Researcher: The target is a winged helix-turn-helix transcriptional regulator from Alphaproteobacteria, possibly just one domain of it: MTTTKDVKQFSRSPSHLLKRAAQYANHIYMTEVGKSGLTHRQFTVLLAVDSNDGKSQTELVKLTGIDRSTLADLVARLLAQGYLQRRRTKDDGRTNAIRITAVGKKMLKMAQPGADEVDRQLLSLVPSAERRTFIENLGVLAAEMDKIEEKEPPKPARKIKTRKRA

The starting design is a 91-residue minibinder: PSDEELREKFEEMEEYLAEVKAKAEGNKEGMEDYYVLAHHLAGQVLEAAAKAGNTEVARKAYAVAKEAYDNSTEEDKEAVKDLLKNLKKLV

The predicted pose of the binder on its target:
């Protein structure tokens, strides 16, 4: 069995293509940002918190796509470094909002040029005339995913869903 | 990691920090960012050295972290004061 046949079989699969693009983006990140000492996952968590201030750890799992145990370790590390802070909500002392600190924002700022280079290099692989449409379609996908999660409140759900429409 | 590898890690950190500092000199915001970075990287070296039982590198890294802390803005100090306190316990 040759890899050419396997790739050809998956060449039209959006799920496969998205995975390959994400793997390439991570490779560029490691090359461009690695010296800052901020790993790609740490950057992702800090960025998610900066963009979505006051979310719980459960909400951050959904926003980042990082598995629960790995995210917990990352958050604990970032809290210990002073880049994140917890605030207990007045409504429920057991629910902790996660916020970014001024130092965390500085670490993001220093990593941002390398992160921007990731996007630039990734988009350079798309014909220039198609780049705007490419970004717009990714944005539509993200927006529709947000609507689905908004209608279905967060609950422990099975990883495998059966779709009855098609 | 060996004692020699830890010394190399510390020296590489110092070289990189010197490059960043040179680019930031004369820029208030750049120097504030530099001290945050210095604290971050020195903390990483310190933790690695402490885990390996290398008190020489741990103390040198602490000195770098402490200097960065002392030159940080009051807001930045407040964010990392507990980290600096915990790093001191490792030396």
């Amino acid at each position: 069995m040759t890899t050419t046949k396997d790739v050809k079989q998956f060449s039209r699969s959006p799920s496969h293509l998205l995975k390959r693009a994400a793997q390439y983006a991570n490779h560029i990140y490691m090359t461009e940002v690695g010296k800052s000492g901020l790993t790609h996952r740490q950057f992702t968590v800090l960025l998610a918190v900066d963009s979505n201030d006051g979310k719980s750890q459960t909400e951050l799992v959904k926003l980042t796509g990082i598995d629960r145990s790995t995210l917990a370790d990352l958050v604990a590390r970032l809290l210990a470094q002073g880049y994140l802070q917890r605030r207990r909500t007045k409504d429920d002392g057991r629910t902790n909002a996660i916020r970014i600190t001024a130092v965390g924002k500085k670490m993001l700022k220093m990593a941002q040029p390398g992160a921007d280079e990731v996007d630039r290099q990734l988009l350079s692989l798309v014909p220039s005339a198609e780049r705007r449409t490419f970004i717009e379609n990714l944005g539509v996908l993200a927006a529709e995913m947000d609507k689905i999660e908004e209608k279905e409140p967060p609950k422990p759900a099975r990883k495998i869903k059966t779709r009855k429409r098609a | 990691p060996s004692d020699e590898e830890l010394r190399e890690k510390f020296e590489e950190m110092e070289e990189y920090l010197a490059e960043v500092k040179a680019k930031a000199e004369g820029n208030k915001e750049g120097m504030e960012d530099y001290y945050v970075l210095a604290h971050h990287l020195a903390g990483q070296v310190l933790e690695a050295a402490a885990k390996a039982g290398n008190t020489e590198v741990a103390r040198k890294a602490y000195a770098v972290a402490k200097e960065a802390y002392d030159n940080s803005t009051e807001e930045d100090k407040e964010a990392v004061k507990d980290l600096l306190k915990n790093l001191k316990k490792l030396v």

What does the site look like?

Modeller: Target Val103, Met107 and Met110 form a nonpolar helical patch edged by Lys106 and Lys109, with loop residues Gly37, Tyr83 and Thr101 nearby. The binder covers this surface mainly with helices 2 and 4. All the structures and changes in binding here are predictions, not measurements.

Researcher: With the start as the parent sequence, evaluate E32Q+D76Y. Binder Glu32 in helix 2 grazes target Lys106, while Asp76 in helix 4 forms a salt bridge with that lysine and rests against target Val103.

Modeller: It probably underperforms the parent sequence by a wide margin. No reliable bound arrangement emerges, so the new contacts are unknown. Losing the salt bridge is a plausible cause, but the trial doesn't separate the two changes.

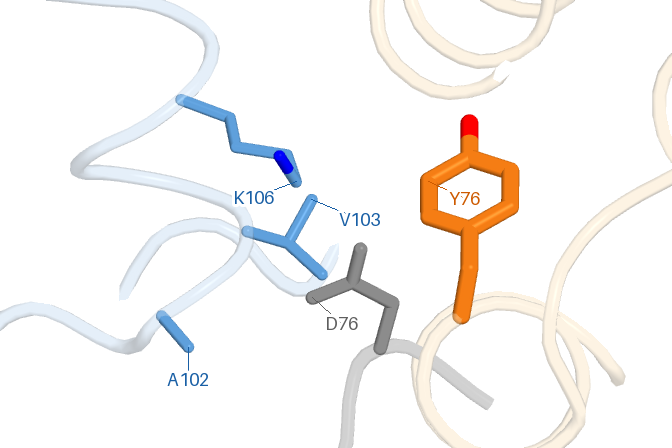
D76Y beside target Ala102, Val103 and Lys106, with the old side chain gray, the new one orange and target residues blue. Here and below, any dashes link polar atoms that lie close in one sampled model; the text follows the consensus of the predictions, so the two can differ.

Researcher: Is D76E+A79G+L83D going to bind worse? Besides Asp76, it alters binder Ala79 and Leu83 in helix 4, which touch target Val103 and Gln81 respectively.

Modeller: No, it is predicted to bind about equally, and the parent sequence stays. Glu76 keeps the salt bridge, Asp83 still meets target Gln81, and Gly79 only brushes target Gln81 and Gly82. Binder Asp33 trades its contact with target Met110 for a salt bridge to Lys106. Either acidic side chain seems acceptable at binder position 76.

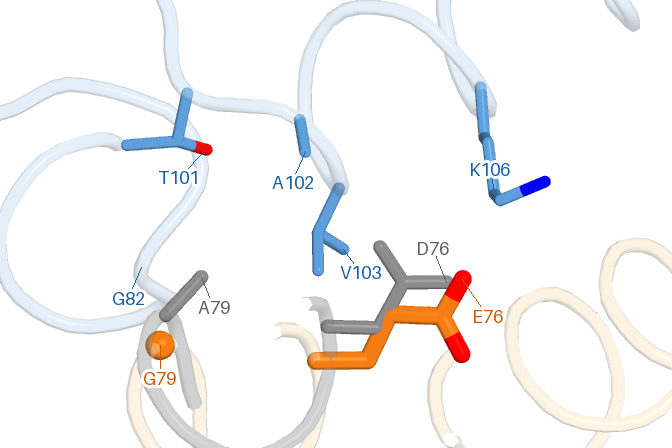
D76E and A79G with target Gly82, Val103 and Lys106.

Researcher: Should I expect E19Q+D33F to boost binding? Binder Glu19 in helix 1 has no lasting target contact. Asp33 in helix 2 pairs with target Lys109 and lies against Met110.

Modeller: Yes, a boost is predicted, and this becomes the parent sequence. Phe33 lies across target Lys106, Lys109 and Met110, while Gln19 remains unengaged. Binder Ala79 also reaches target Thr101, and binder His40 loses a hydrogen bond to the target Gly37 backbone. A ring may suit methionine and the lysines' hydrocarbon stems, though neither change is tested alone here.

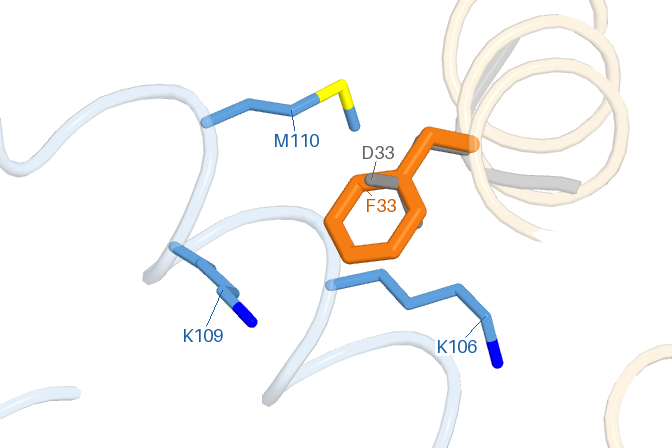
D33F with target Lys106, Lys109 and Met110.

Researcher: Evaluate V36D+Q44T, both in helix 2. Binder Val36 nestles among target Val103, Lys106, Met107 and Met110, and binder Gln44 hydrogen-bonds to the backbone of target Gly37.

Modeller: It is predicted to fall far below the parent sequence, with no dependable placement on the target. Burying a carboxylate in a nonpolar patch costs it its surrounding water, and threonine may be too short to reach the loop. Either could contribute.

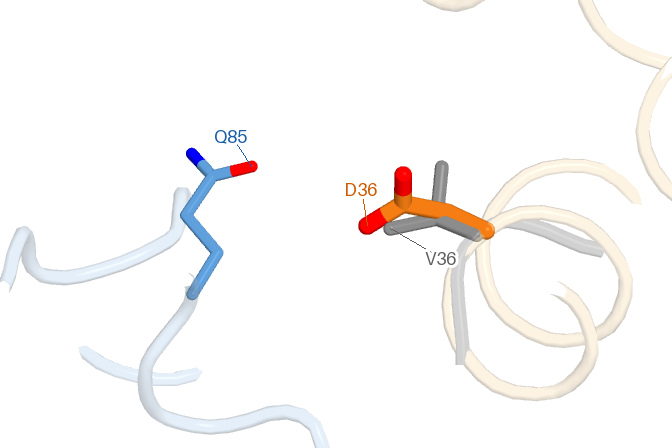
V36D with target Gln85, the old binder laid onto the new pose.

Researcher: Is H40D going to bind worse? Binder His40 in helix 2 touches target Gly37, Tyr83 and Met107, and hydrogen-bonds to that tyrosine and the target Ser36 backbone.

Modeller: Yes, far worse in the prediction. Asp40 retains only the hydrogen bond to target Tyr83. Binder Gln44 also loses its bond to target Gly37, and binder Glu47 its salt bridge to target Arg77. This lone change suggests that histidine's ring both fills space and offers polar partners, seating the helix as a small acid cannot.

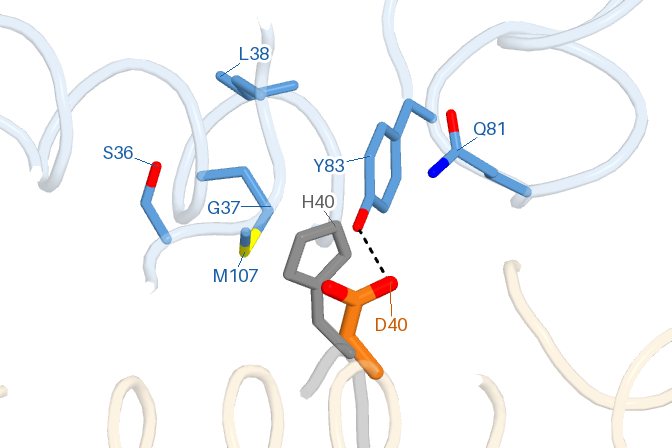
H40D with target Ser36, Gly37, Tyr83 and Met107.

Researcher: Should I expect a boost from V36F+E47Y? In helix 2, binder Val36 occupies the nonpolar patch and Glu47 pairs with target Arg77.

Modeller: No, expect a steep decline. The modelled complex is too uncertain to read contacts from. Phenylalanine may crowd a space that fits valine, while tyrosine gives up the charge that complements arginine.

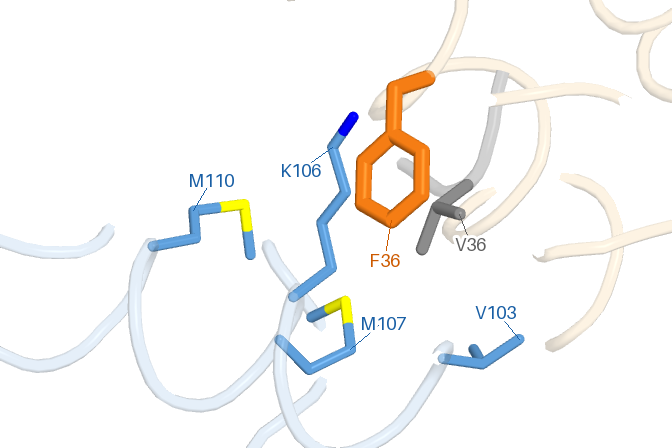
V36F with target Val103, Lys106, Met107 and Met110.

Researcher: Evaluate A79D against the parent sequence. Binder Ala79 sits against target Thr101 and Val103.

Modeller: It probably outperforms the parent sequence, and it is carried forward. Asp79 keeps those contacts and adds hydrogen bonds to the backbone of target Ala102 and Val103. These residues begin a helix, where backbone NH groups lack their usual partners. A carboxylate can cap such an end, which likely explains the gain.

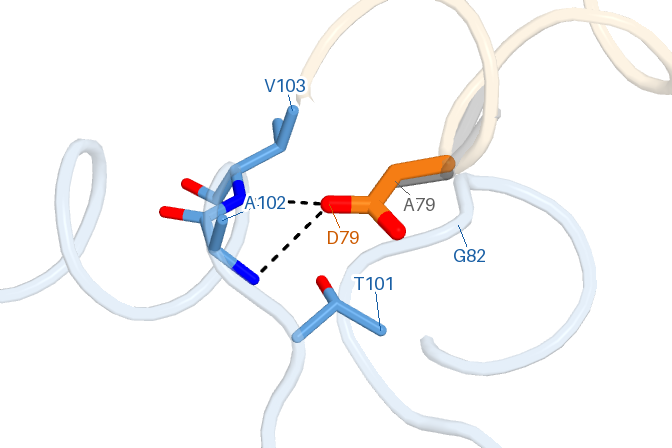
A79D with target Thr101, Ala102 and Val103.

Researcher: Is L41E+D79L going to bind worse? Binder Leu41 in helix 2 skims target Lys35, Ser36 and Gly37, and binder Asp79 makes that cap.

Modeller: Yes, predicted binding is far worse, without a trustworthy bound structure. Leucine's side chain cannot accept hydrogen bonds, so the cap is presumably lost. The new charge at binder position 41 may also hurt.

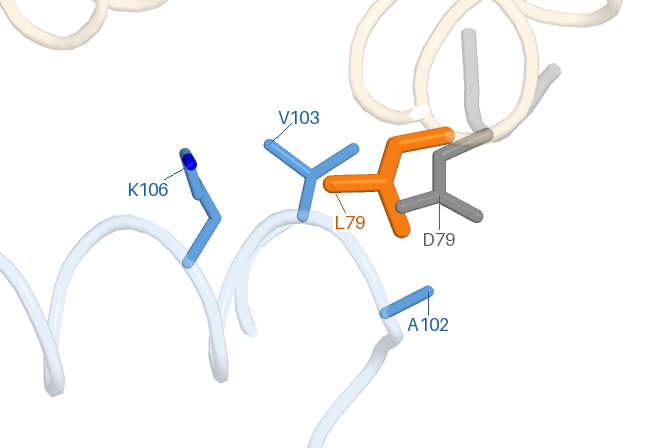
D79L with target Ala102, Val103 and Lys106, the old binder laid onto the new pose.

Researcher: Should I expect E32K+D79E+V80N to help? Binder Glu32 lightly touches target Lys106, binder Asp79 caps the target helix, and its neighbor Val80 leans on target Val103.

Modeller: No, expect a large decline. The binder finds no convincing position, so the reasons are tentative. Lys32 could repel target Lys106, and Asn80 puts a polar group where a nonpolar contact was. Glu79 keeps the charge but lengthens the side chain, and its share is unclear.

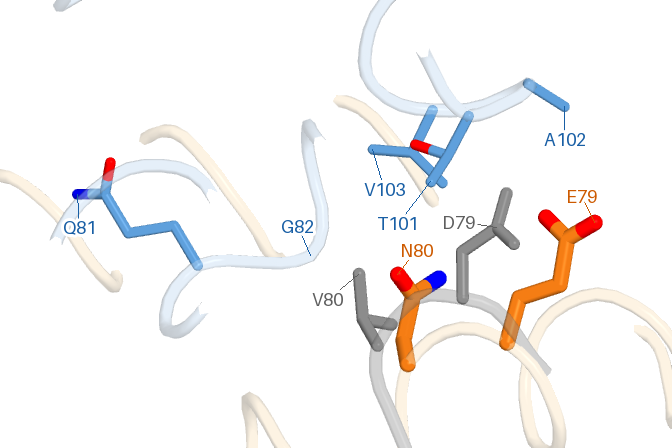
D79E and V80N with target Thr101, Ala102 and Val103.

Researcher: Evaluate Q44I+D79E+V80I. Binder Gln44 bonds to the target Gly37 backbone, while binder Asp79 and Val80 both meet target Val103.

Modeller: It probably matches the parent sequence, which is retained. Glu79 preserves the capping bonds and Ile80 the contact with target Val103. Ile44 rests on target Gly37, whose backbone now bonds to binder His40. Glutamate can apparently serve as the cap, which points toward E32K or V80N in the previous trial.

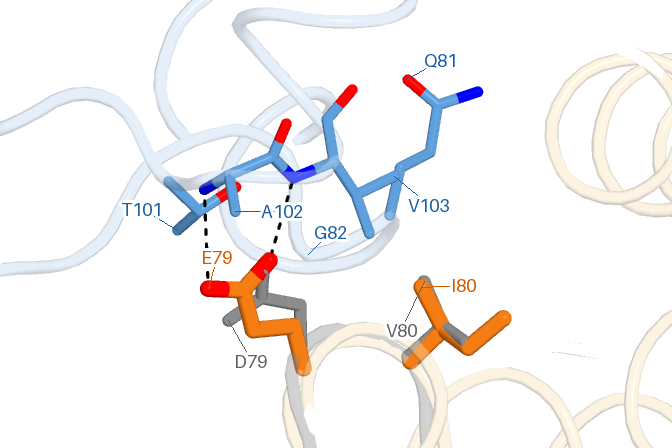
D79E and V80I with target Thr101, Ala102 and Val103.

Researcher: Is Q44L+D79I+L84N going to bind worse? Binder Gln44 and Asp79 both bond to target backbone, whereas Leu84 in helix 4 makes no consistent contact.

Modeller: Yes, it is computed to be far worse, and its placement is unreliable. Isoleucine cannot cap a helix, which fits the result with Leu79. Asn84 might also disturb the binder's own fold, and an effect of Leu44 can't be excluded.

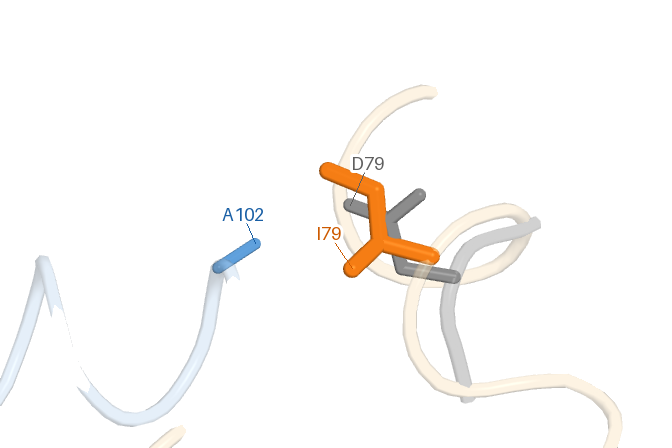
D79I with target Ala102, the old binder laid onto the new pose.

Researcher: Should I expect a boost from E32V+H40L+D79Q? Binder Glu32 grazes target Lys106, binder His40 bonds to target Ser36 and Tyr83, and binder Asp79 bonds to target Ala102 and Val103.

Modeller: No, expect a sharp drop, with no credible complex to inspect. Leucine lacks histidine's hydrogen-bonding atoms, and neutral glutamine is probably a poorer cap than an acid. The individual changes can't be weighed separately.

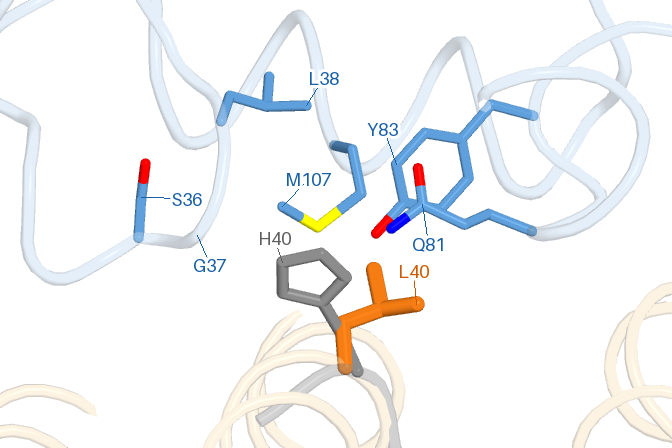
H40L with target Ser36, Gly37, Tyr83 and Met107.

Researcher: Evaluate F33T+Q44I+L83Y. Binder Phe33 covers target Lys106, Lys109 and Met110, binder Gln44 bonds to target Gly37, and binder Leu83 touches target Gln81.

Modeller: It is predicted to outperform the parent sequence, and all three changes carry forward. Thr33 touches only target Met110, Ile44 lies on target Gly37, and the binder's new Tyr83 spans target Ala80 and Gln81. Binder Tyr16 and Leu37 gain contact with target Ser36, and binder His40 bonds to the Gly37 backbone, though binder Val36 leaves target Met110. The broader ring or closer seating against the loop may be responsible.

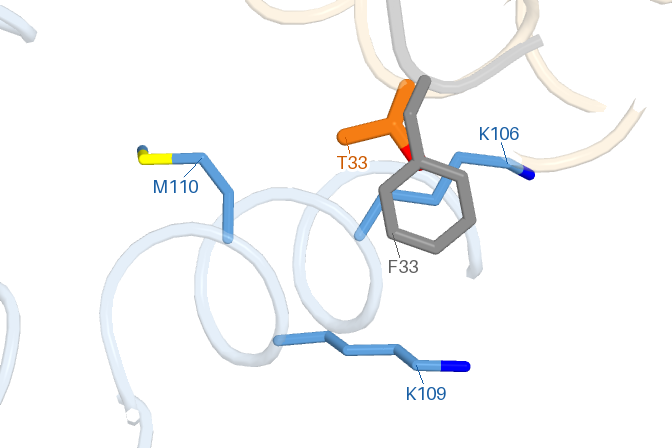
F33T with target Lys106, Lys109 and Met110.

Researcher: Is V36D+D76M going to bind worse? Binder Val36 now contacts target Val103, Lys106 and Met107, and binder Asp76 still pairs with that lysine.

Modeller: Yes, much weaker binding is predicted. Asp36 forms a salt bridge with target Lys106 but loses valine's nonpolar contacts, and Met76 scarcely reaches target Val103. The relocated salt bridge apparently cannot make up for the lost packing.

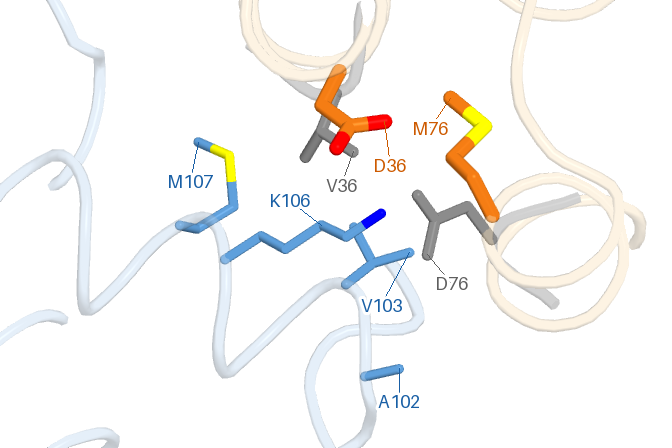
V36D and D76M with target Val103, Lys106 and Met107.

Researcher: Should I expect Y16L+D76K to boost binding? Binder Tyr16 in helix 1 lies along target Lys35 and Ser36, and binder Asp76 meets target Val103 and Lys106.

Modeller: No, expect a decline. Leu16 reaches only target Lys35. Lys76 touches the same neighbors as before, without the salt bridge. Binder Thr33 gains a hydrogen bond to target Lys106, but binder Val36 parts from target Val103 and binder His40 loses its bond to target Gly37. Like charges side by side could explain the decline, as could the smaller residue in helix 1.

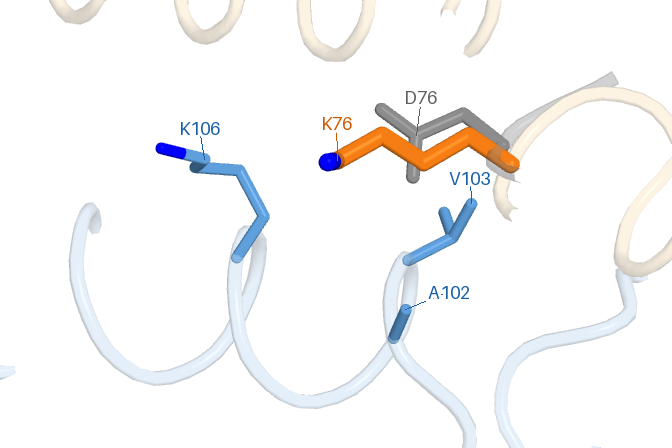
D76K with target Ala102, Val103 and Lys106.

Researcher: Evaluate V36W+L41W+D76M. Binder Val36 sits in the nonpolar patch, Leu41 only skims target Lys35 through Gly37, and binder Asp76 holds its salt bridge.

Modeller: It probably underperforms the parent sequence by a long way. Trp36 contacts target Val103, Met107 and Met110, and Trp41 covers target Lys35 through Gly37, bonding to the Lys35 backbone. However, Met76 keeps only the contact with target Val103, binder Tyr16 and Leu37 leave target Ser36, and binder His40 loses its bond to target Gly37. The bulky rings may displace their neighbors, compounding the loss of the salt bridge.

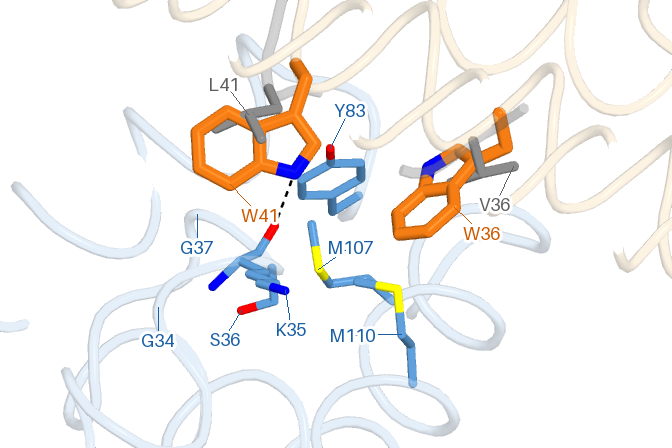
V36W and L41W with target Lys35, Ser36, Gly37, Met107 and Met110.

Researcher: Is T33F going to bind worse? Binder Thr33 touches just target Met110.

Modeller: No, about equally by prediction, so threonine stays. Phe33 again covers target Lys106, Lys109 and Met110, and binder Val36 regains that methionine. In exchange, binder Tyr16 and Leu37 lose target Ser36, and binder His40 its bond to target Gly37. These effects may cancel. The earlier gain from F33T+Q44I+L83Y therefore probably owes more to one or both of its other changes.

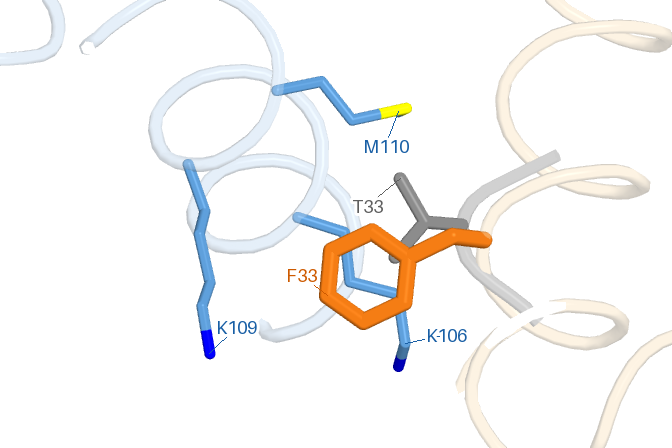
T33F with target Lys106, Lys109 and Met110.

Researcher: Which design ranks highest overall?

Modeller: The one carrying E19Q+D33T+Q44I+A79D+L83Y relative to the start. It is predicted to bind far better than the starting design, with a confidently modelled interface: PSDEELREKFEEMEEYLAQVKAKAEGNKEGMETYYVLAHHLAGIVLEAAAKAGNTEVARKAYAVAKEAYDNSTEEDKEDVKDYLKNLKKLV

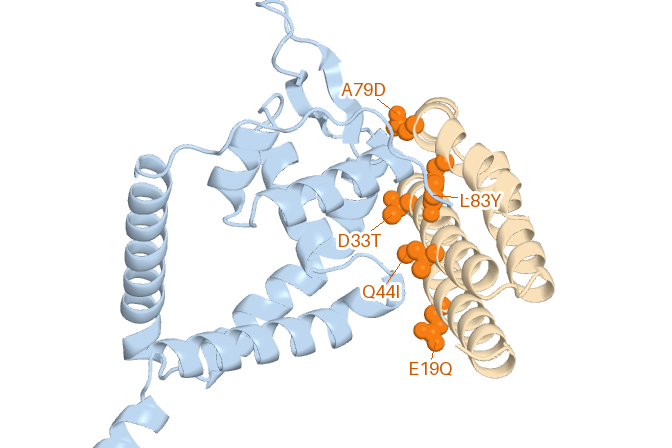
The whole final complex, with the target pale blue, the binder pale orange and side chains that differ from the start as orange spheres.

Researcher: What does this target want from a binder?

Modeller: The predictions favor histidine at binder position 40, against target Gly37, Tyr83 and Met107, and an acid at binder position 79 to cap the helix at target Ala102 and Val103. Single changes support both. Combined changes suggest keeping a compact nonpolar residue at binder position 36, an acid at 76 facing target Lys106, and valine or isoleucine at 80.

Binder position 33 accepts threonine or phenylalanine, and 44 accepts glutamine or isoleucine. Binder Tyr16, Glu47 and Tyr83 make plausible supporting contacts, though none is tested alone. The predictions disfavor aspartate at 40, and variants with an acid or a large ring at 36, no acid at 76, or a bulky uncharged residue at 79. Extra contact area seems of little use when it comes at the expense of these anchors.